The binder covers an exposed strand edge on a BrnT family toxin from Alphaproteobacteria, along with a neighboring hydrophobic patch and a cluster of lysines and arginines. It is a minibinder of 75 residues. All structures and binding changes here are computed rather than measured, and each outcome reflects how a predictive model rates that variant's interface.

Target sequence: MEFEWDEAKDRANRAKHGIGFEEAARVFLAAHVTVAARPGPDGEARWKVLGPLKRGMIAAVIHTDRQGRIRIISARPAKRRERRIYYGTDSPGQT

Starting binder: QEPLPSVFVRWSGIVNGRPFYVEINYEVKGRTASWRIRGVETAEELAAAEAVKARAQRVSPEDLVEVAEEDDDDQ

Here is the predicted structure of the unmutated complex.
């Protein structure tokens, strides 16, 4: 499984969300959920992946697929609705 | 092209270093779902996939629609 990303977007994502893309890639190495996301500007398919990071935080990671490589576009902490999807019920921290 | 009558979701897991997938298509009206299990060859993998399917069946179709339609390109 190979990953790629724009380094400037990685820096911006760290500044905005506290999550680097190298860390975000770890969601693909554990149990995760993939939902179709809105396509990119040129109609390229995008996916939203919900999966765990350190300490059990669930992240939402947007990516595209490039010939067997995963291109990470953004990563942030999952919202309550997204956590419900991941766990299949209300999340442990139901607030 | 046509309205989203359903939402596609893939649950992915790993058993013994091998990935498996439970692919689910939920009806927008929340009445029915169809399931497809992929990458399963052993009884252990099947048991893991069935556990995932049970979890997936508890998910609200409305939550899936909202998550899929969210404009989440904030980078």
């Amino acid at each position: 499984m190979e990953f790629e990303w724009d380094e400037a977007k990685d820096r911006a994502n760290r500044a905005k969300h506290g999550i680097g893309f190298e860390e975000a890639a770890r969601v693909f190495l554990a149990a995760h959920v993939t939902v179709a996301a809105r396509p990119g500007p040129d109609g390229e398919a995008r996916w939203k992946v919900l999966g765990p990071l350190k300490r059990g935080m669930i992240a939402a990671v947007i990516h595209t697929d490039r010939q067997g490589r995963i291109r990470i576009i953004s990563a942030r902490p999952a919202k309550r609705r997204e956590r419900r999807i991941y766990y299949g019920t209300d999340s442990p921290g139901q607030t | 092209q046509e309205p989203l009558p359903s939402v596609f979701v893939r649950w992915s897991g790993i058993v013994n270093g091998r990935p498996f997938y439970v692919e689910i298509n939920y009806e927008v009206k929340g009445r029915t779902a169809s399931w497809r299990i992929r990458g399963v060859e052993t009884a252990e993998e099947l048991a893991a996939a069935e556990a995932v399917k049970a979890r997936a069946q508890r998910v609200s179709p409305e939550d899936l629609v909202e998550v899929a339609e969210e404009d989440d390109d904030d980078q």

At the start, the binder's first strand pairs with the target, Arg10 and Ser12 making backbone hydrogen bonds to target Thr34 and His32. Binder Val9, Trp11, Val59, Leu64 and Val67 cover the patch formed by target Val33, Val35 and Ile85. Binder Asp63, Glu70 and Asp72 form salt bridges with the basic cluster. Each round mutates the baseline, the best binder so far.

## Round 1: Glu2, Ser34 and Asp73

The mutations are proline in place of Glu2, glutamate in place of Ser34 and alanine in place of Asp73. Ser34 lies in the third strand and the others in loops, none in lasting contact with the target. Predicted affinity is much higher, and this variant becomes the baseline.

The new residues make no lasting contacts either, and binder Arg55 and Asp74 actually lose some. The contacts do not explain the gain, and no single mutation can take the credit.

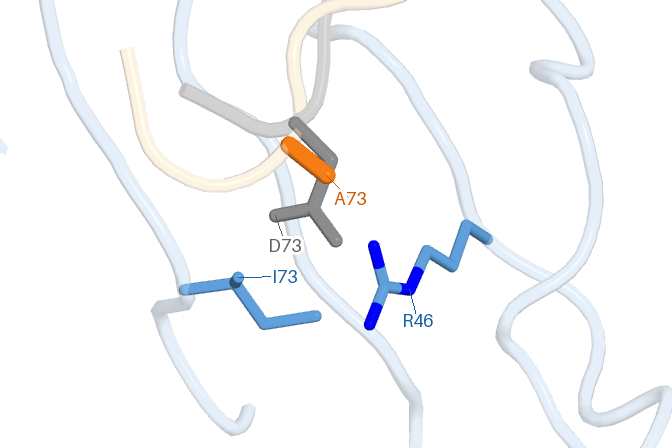
Alanine (new side chain, orange) in place of Asp73 (old side chain, gray), with target Arg46 and Ile73 in blue. Each close-up shows one of several predicted models, with close polar atoms joined by dashes; only those that persist from model to model count as bonds in the text.

## Round 2: Gly13

Valine goes in place of Gly13, a first-strand residue that grazes target Ala31. Computed binding goes down, and the baseline stays.

Val13 finds no stable partner, although binder Ile14 now rests against target Ala30. A branched side chain may fit poorly at this point in the strand.

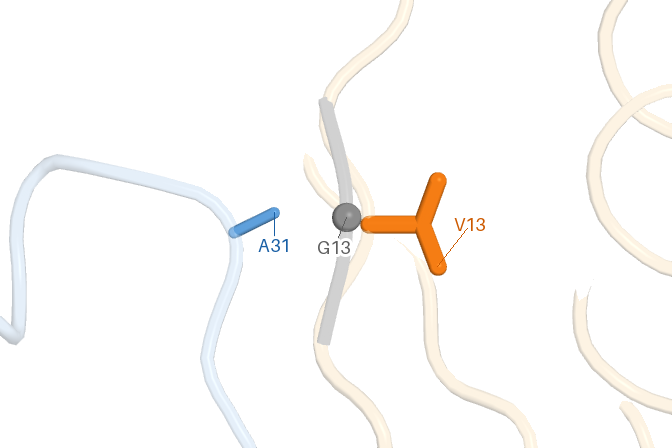
Valine in place of Gly13, near target Ala31.

## Round 3: Arg10

This round puts tyrosine in place of Arg10, whose backbone pairs with target Thr34. The variant scores far below the baseline and is dropped.

Tyr10 keeps the pairing and adds packing against Thr34, so the contacts offer no explanation. Arginine may contribute through its charge or through the binder's own fold.

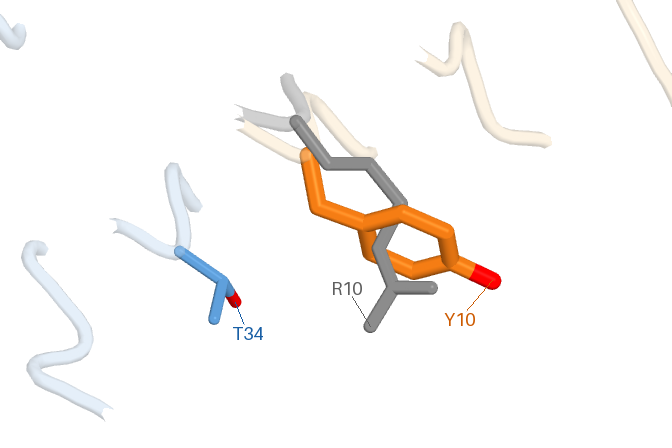
Tyrosine in place of Arg10, beside target Thr34.

## Round 4: Val9, Trp11 and Ser12

The first strand takes isoleucine in place of Val9, phenylalanine in place of Trp11 and lysine in place of Ser12. The old residues lie against target Val35, Val33 and His32, respectively. Together the mutations are predicted to weaken binding greatly, and none is kept.

Those contacts survive, Ile9 also reaches target Val33, and Lys12 hydrogen-bonds to the backbone of target Phe28. Losing the large tryptophan ring could outweigh these additions, but the effects cannot be separated.

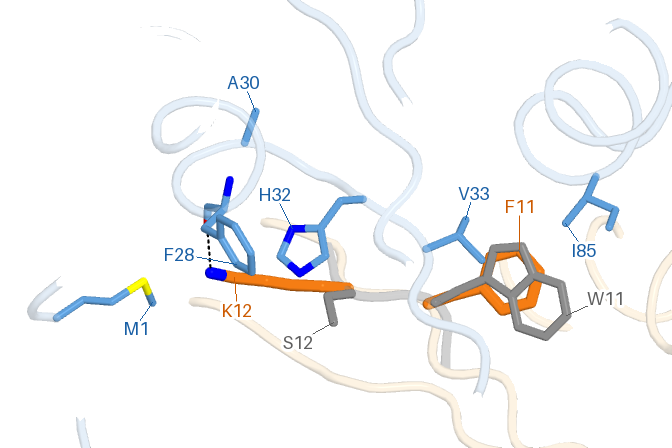
Lysine in place of Ser12 and phenylalanine in place of Trp11, with target residues including Phe28, His32, Val33 and Ile85.

## Round 5: Phe8, Trp11 and Glu69

The variant carries arginine in place of Phe8, glutamine in place of Trp11 and aspartate in place of Glu69. Phe8 pairs with the backbone of target Ala36 and leans on target Trp47, Trp11 covers target Val33, and Glu69 in the second helix brushes target Arg38. Computed binding falls steeply, so the baseline stands.

The model cannot place this binder reliably, leaving no new contacts to interpret. Exchanging aromatic side chains for polar ones plausibly removes packing that seats the strand.

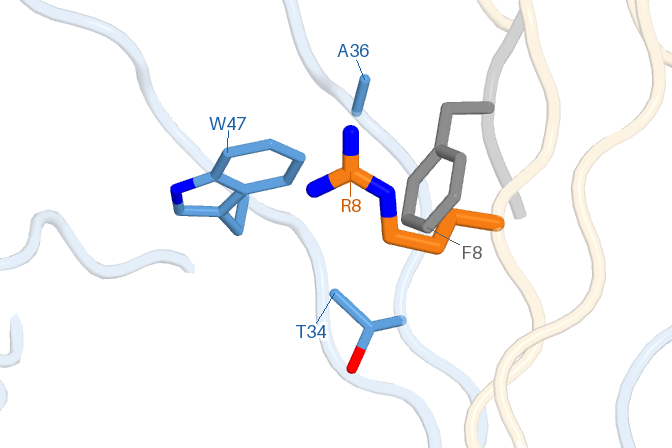
Arginine in place of Phe8, with the variant overlaid on the baseline's pose beside target Thr34, Ala36 and Trp47.

## Round 6: Ile14, Ile37 and Arg58

Proline goes in place of Ile14, valine in place of Ile37 and glycine in place of Arg58. Ile14 skims target Leu29 and Ala30, Ile37 in the third strand has no regular target partner, and Arg58 in the first helix just reaches target Gly88. Predicted affinity is much lower, and the set is discarded.

Pro14 sits against target Ala30, while contacts at the other two positions are unchanged. Proline in a strand and glycine in a helix can each destabilize a fold, which may be the cost here.

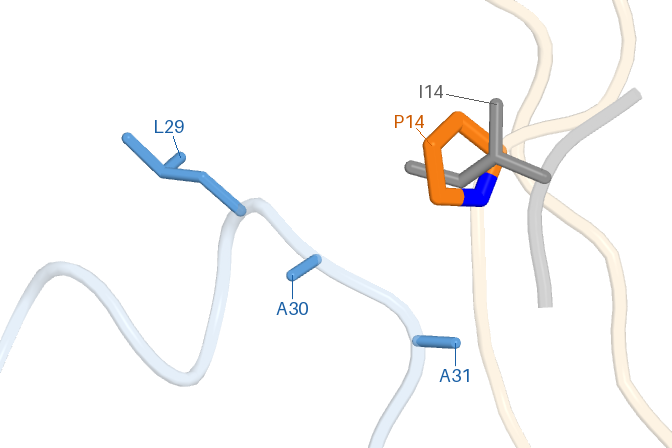
Proline in place of Ile14, with target Leu29, Ala30 and Ala31.

## Round 7: Phe8, Val59 and Gln75

The mutations are tyrosine in place of Phe8, glutamate in place of Val59 and glutamate in place of Gln75. Phe8 meets target Ala36 and Trp47, loop residue Val59 touches target Ile85, and terminal Gln75 has no settled contact. The variant scores far below the baseline, which is retained.

Tyr8 preserves the old contacts, and Glu75 gains a salt bridge to target Arg46. Glu59, however, puts a charge against hydrophobic Ile85, and binder Glu70 loses its salt bridge to target Lys48. The misplaced charge is a reasonable suspect, though it is not tested alone.

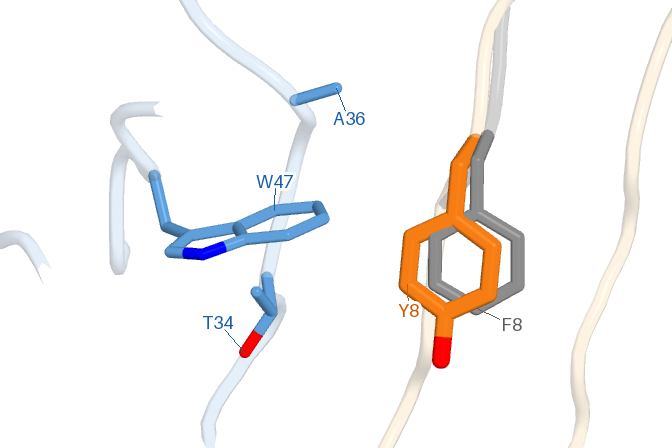
Tyrosine in place of Phe8, with target Thr34, Ala36 and Trp47.

## Round 8: Arg10

Proline goes in place of Arg10, the backbone partner of target Thr34. This is predicted to weaken binding sharply, and arginine stays.

Pro10 still hydrogen-bonds to Thr34, but binder Phe8 loses its backbone bond to target Ala36. Proline lacks an amide hydrogen and restricts the backbone, so it probably distorts the paired strand, on top of any cost of removing arginine.

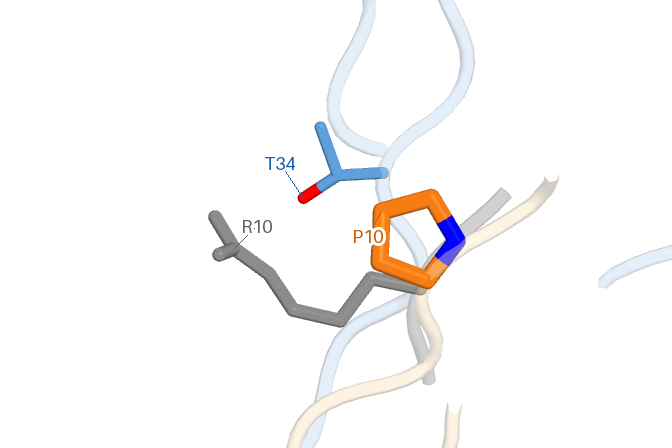
Proline in place of Arg10, opposite target Thr34.

## Round 9: Arg58

Glycine in place of Arg58 is now tried alone, at a helix position in light contact with target Gly88. Predicted affinity is lower, and the mutation is dropped.

Gly58 keeps that faint contact, while binder Asp71 loses a salt bridge to target Arg38. A loosened helix may be responsible. The decline is smaller than in round 6, suggesting that at least one other mutation there adds to the damage.

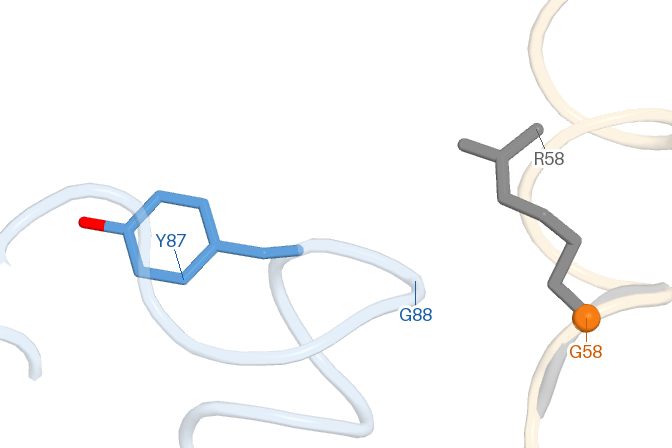
Glycine in place of Arg58, near target Tyr87 and Gly88.

## Round 10: Glu70

The binder's tail takes serine in place of Glu70, which forms salt bridges with target Lys48, Arg76 and Lys79 but also lies near target Glu82. Computed binding is about the same, and the baseline is kept.

Ser70 hydrogen-bonds to Lys48. That bond and relief from the repulsion with Glu82 may offset the lost salt bridges.

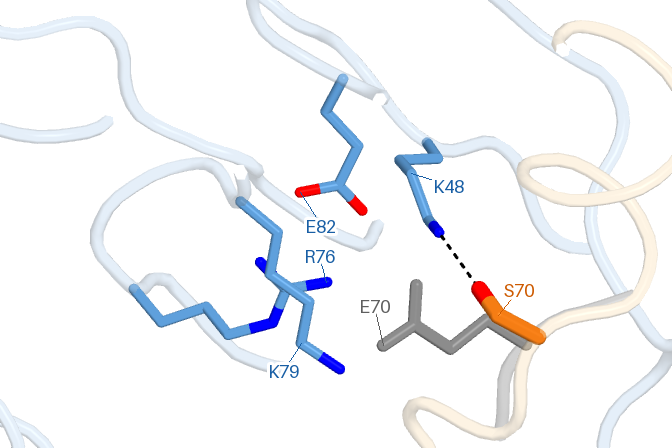
Serine in place of Glu70, among target Lys48, Arg76, Lys79 and Glu82.

## Round 11: Trp11

This round puts methionine in place of Trp11, which rests on target Val33. Computed binding drops a long way, so tryptophan remains.

Met11 still touches Val33, and binder Arg55 picks up contacts with target Tyr86 and Tyr87. A slim, flexible chain probably cannot fill the space of a broad, rigid ring. That reading also fits the variants carrying phenylalanine or glutamine here.

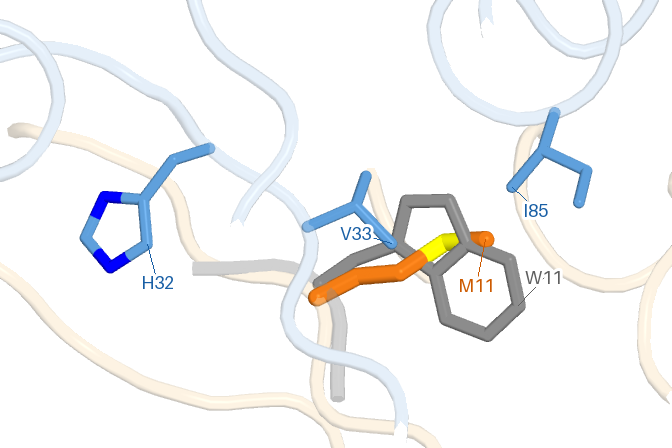
Methionine in place of Trp11, with target His32, Val33 and Ile85.

## Round 12: Ser12

Threonine goes in place of Ser12, which lies against target His32 and pairs with its backbone. The mutation is predicted to strengthen binding and joins the baseline.

Thr12 retains both interactions, and binder Ile14 settles onto target Ala30. Threonine favors strand geometry and may steady the pairing. The Ile14 contact alone is an unlikely explanation, since it also appears in round 2.

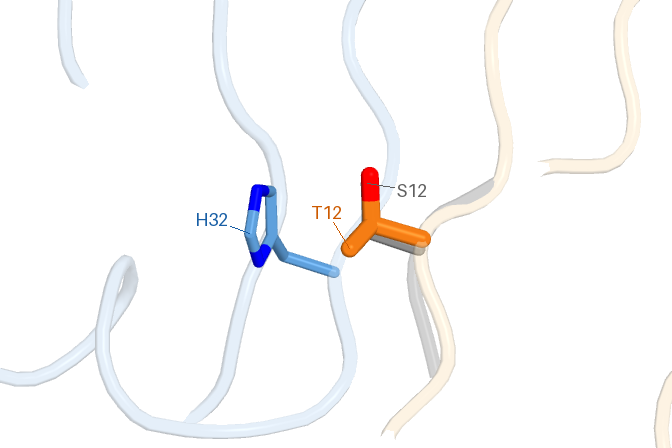
Threonine in place of Ser12, beside target His32.

## Round 13: Arg10, Thr12 and Val67

The variant has asparagine in place of Arg10, tyrosine in place of Thr12 and tyrosine in place of Val67. Arg10 and Thr12 pair with target Thr34 and His32, while Val67 in the second helix nestles among target Val35, Lys48, Arg81, Glu82 and Ile85. It scores far below the baseline and is set aside.

The strand pairing holds. Tyr67 reaches target Leu50 and hydrogen-bonds to Glu82, but binder Glu70 loses its salt bridges to target Lys48 and Arg76. The larger ring may crowd this site, though either strand mutation could also be responsible.

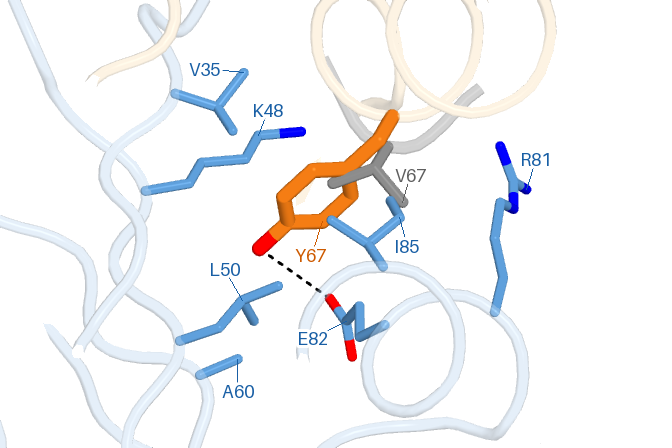
Tyrosine in place of Val67, with target residues including Val35, Lys48, Leu50, Glu82 and Ile85.

## Round 14: Ala68

The second helix takes tryptophan in place of Ala68, which only skims the target from Val35 to Arg38. Predicted affinity is lower, and alanine stays.

Trp68 presses against target Ala36 and Ala37, and binder Glu66 gains a salt bridge to target Arg81. These additions do not account for the decline, though the ring may be too bulky to sit comfortably.

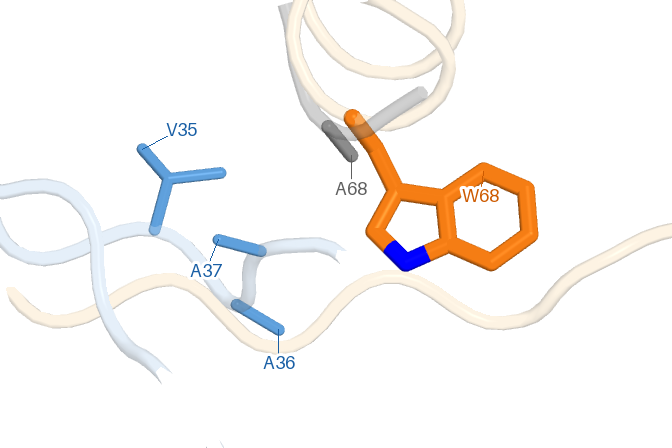
Tryptophan in place of Ala68, alongside target Val35, Ala36 and Ala37.

## Round 15: Ser60

Proline goes in place of Ser60, a loop residue just before the second helix with no persistent target contact. The variant scores about level with the baseline and is not adopted.

Pro60 does not engage the target either, and the loop appears to tolerate its stiffer backbone.

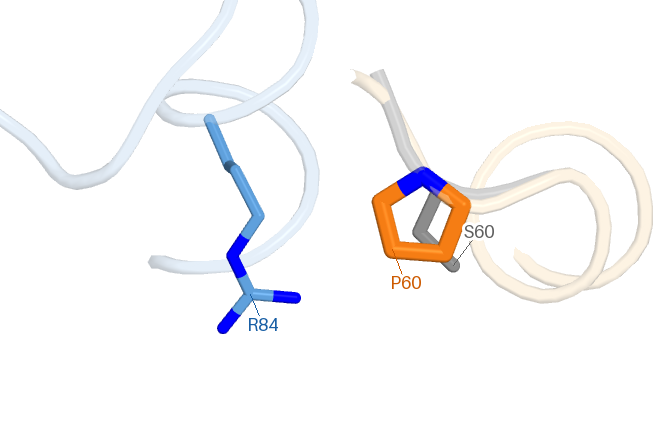
Proline in place of Ser60, with target Arg84.

## Round 16: Pro61

This round puts lysine in place of Pro61, at the start of the second helix and without a steady target partner. Computed binding goes up, and the variant becomes the baseline.

Lys61 also stays clear of the target. Elsewhere, binder Gln1 and Pro2 hydrogen-bond to target Arg38 as binder Asp71 releases it, and binder Asp63 leaves target Ile85. The benefit seems indirect, perhaps arising from altered helix geometry or charge balance.

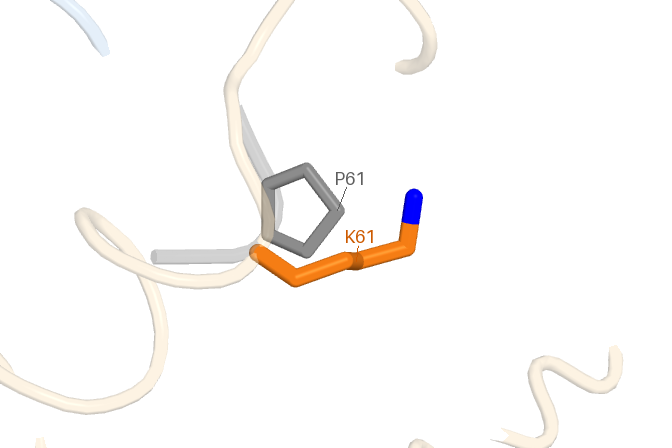
Lysine in place of Pro61, with no target residue near enough to show.

## Round 17: Gln1, Thr12 and Glu69

The mutations are phenylalanine in place of Gln1, lysine in place of Thr12 and glycine in place of Glu69. Gln1 and Glu69 hold target Arg38 by hydrogen bonding and a salt bridge, respectively, and Thr12 pairs with target His32. Predicted affinity is far lower, leaving the baseline unchanged.

Phe1 finds no lasting contact, Gly69 hardly reaches Arg38, and binder Pro2 and Leu4 let go of it too. Lys12 touches His32 but loses the backbone bond. Disruption at either site could explain the result.

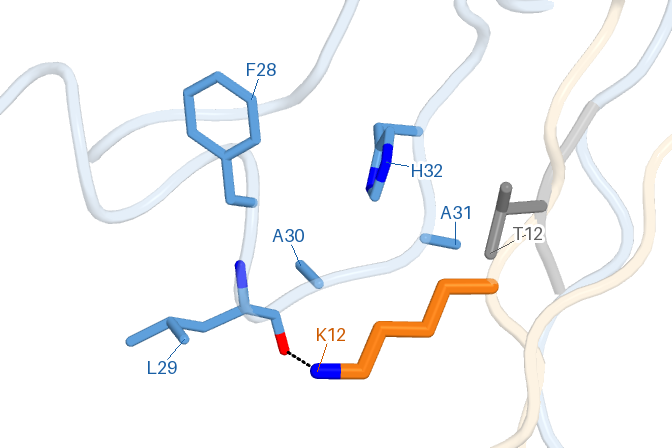
Lysine in place of Thr12, with target Phe28 through His32.

## What this target wants

The best design is the round 16 variant, whose predicted affinity is far above that of the start. It carries proline in place of Glu2, threonine in place of Ser12, glutamate in place of Ser34, lysine in place of Pro61 and alanine in place of Asp73.

Final binder: QPPLPSVFVRWTGIVNGRPFYVEINYEVKGRTAEWRIRGVETAEELAAAEAVKARAQRVSKEDLVEVAEEDDADQ

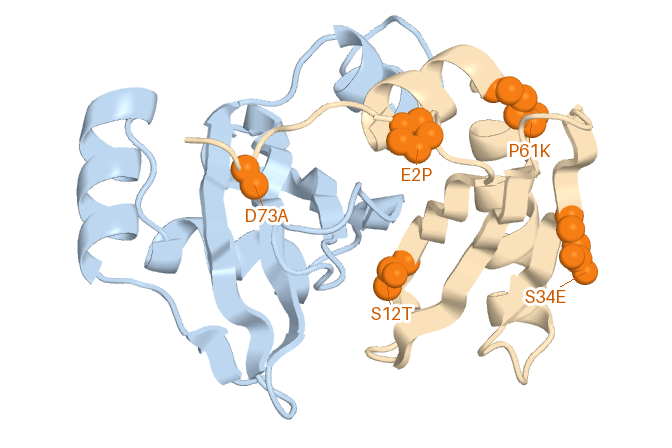
The final complex, with the target in pale blue, the binder in pale orange and side chains that differ from the start as orange spheres.

The predictions favor a regular binder strand whose positions 8, 10 and 12 pair with target Ala36, Thr34 and His32. Along it, they favor keeping aromatic Phe8 against target Trp47, arginine at 10, tryptophan at 11 over target Val33 and Ile85, threonine at 12 and glycine at 13. Compact hydrophobic side chains at binder 9, 59, 64 and 67 cover target Val35 and Ile85, and alanine is preferred to tryptophan at 68.

Around this core, the best-scoring design offers acidic side chains to the target's basic ones: binder Glu62 and Asp63 to target Arg81, Glu69 to target Arg38, and Glu70 and Asp72 to target Lys48 and Arg76. Serine serves about as well at 70.

The predictions argue against proline in the paired strand, glycine at helical position 58 and a smaller residue at 11. Less certainly, they disfavor charges on the hydrophobic patch and loss of the contacts around target Arg38. Extra contacts alone are a poor guide, since several variants gain them while computed binding falls.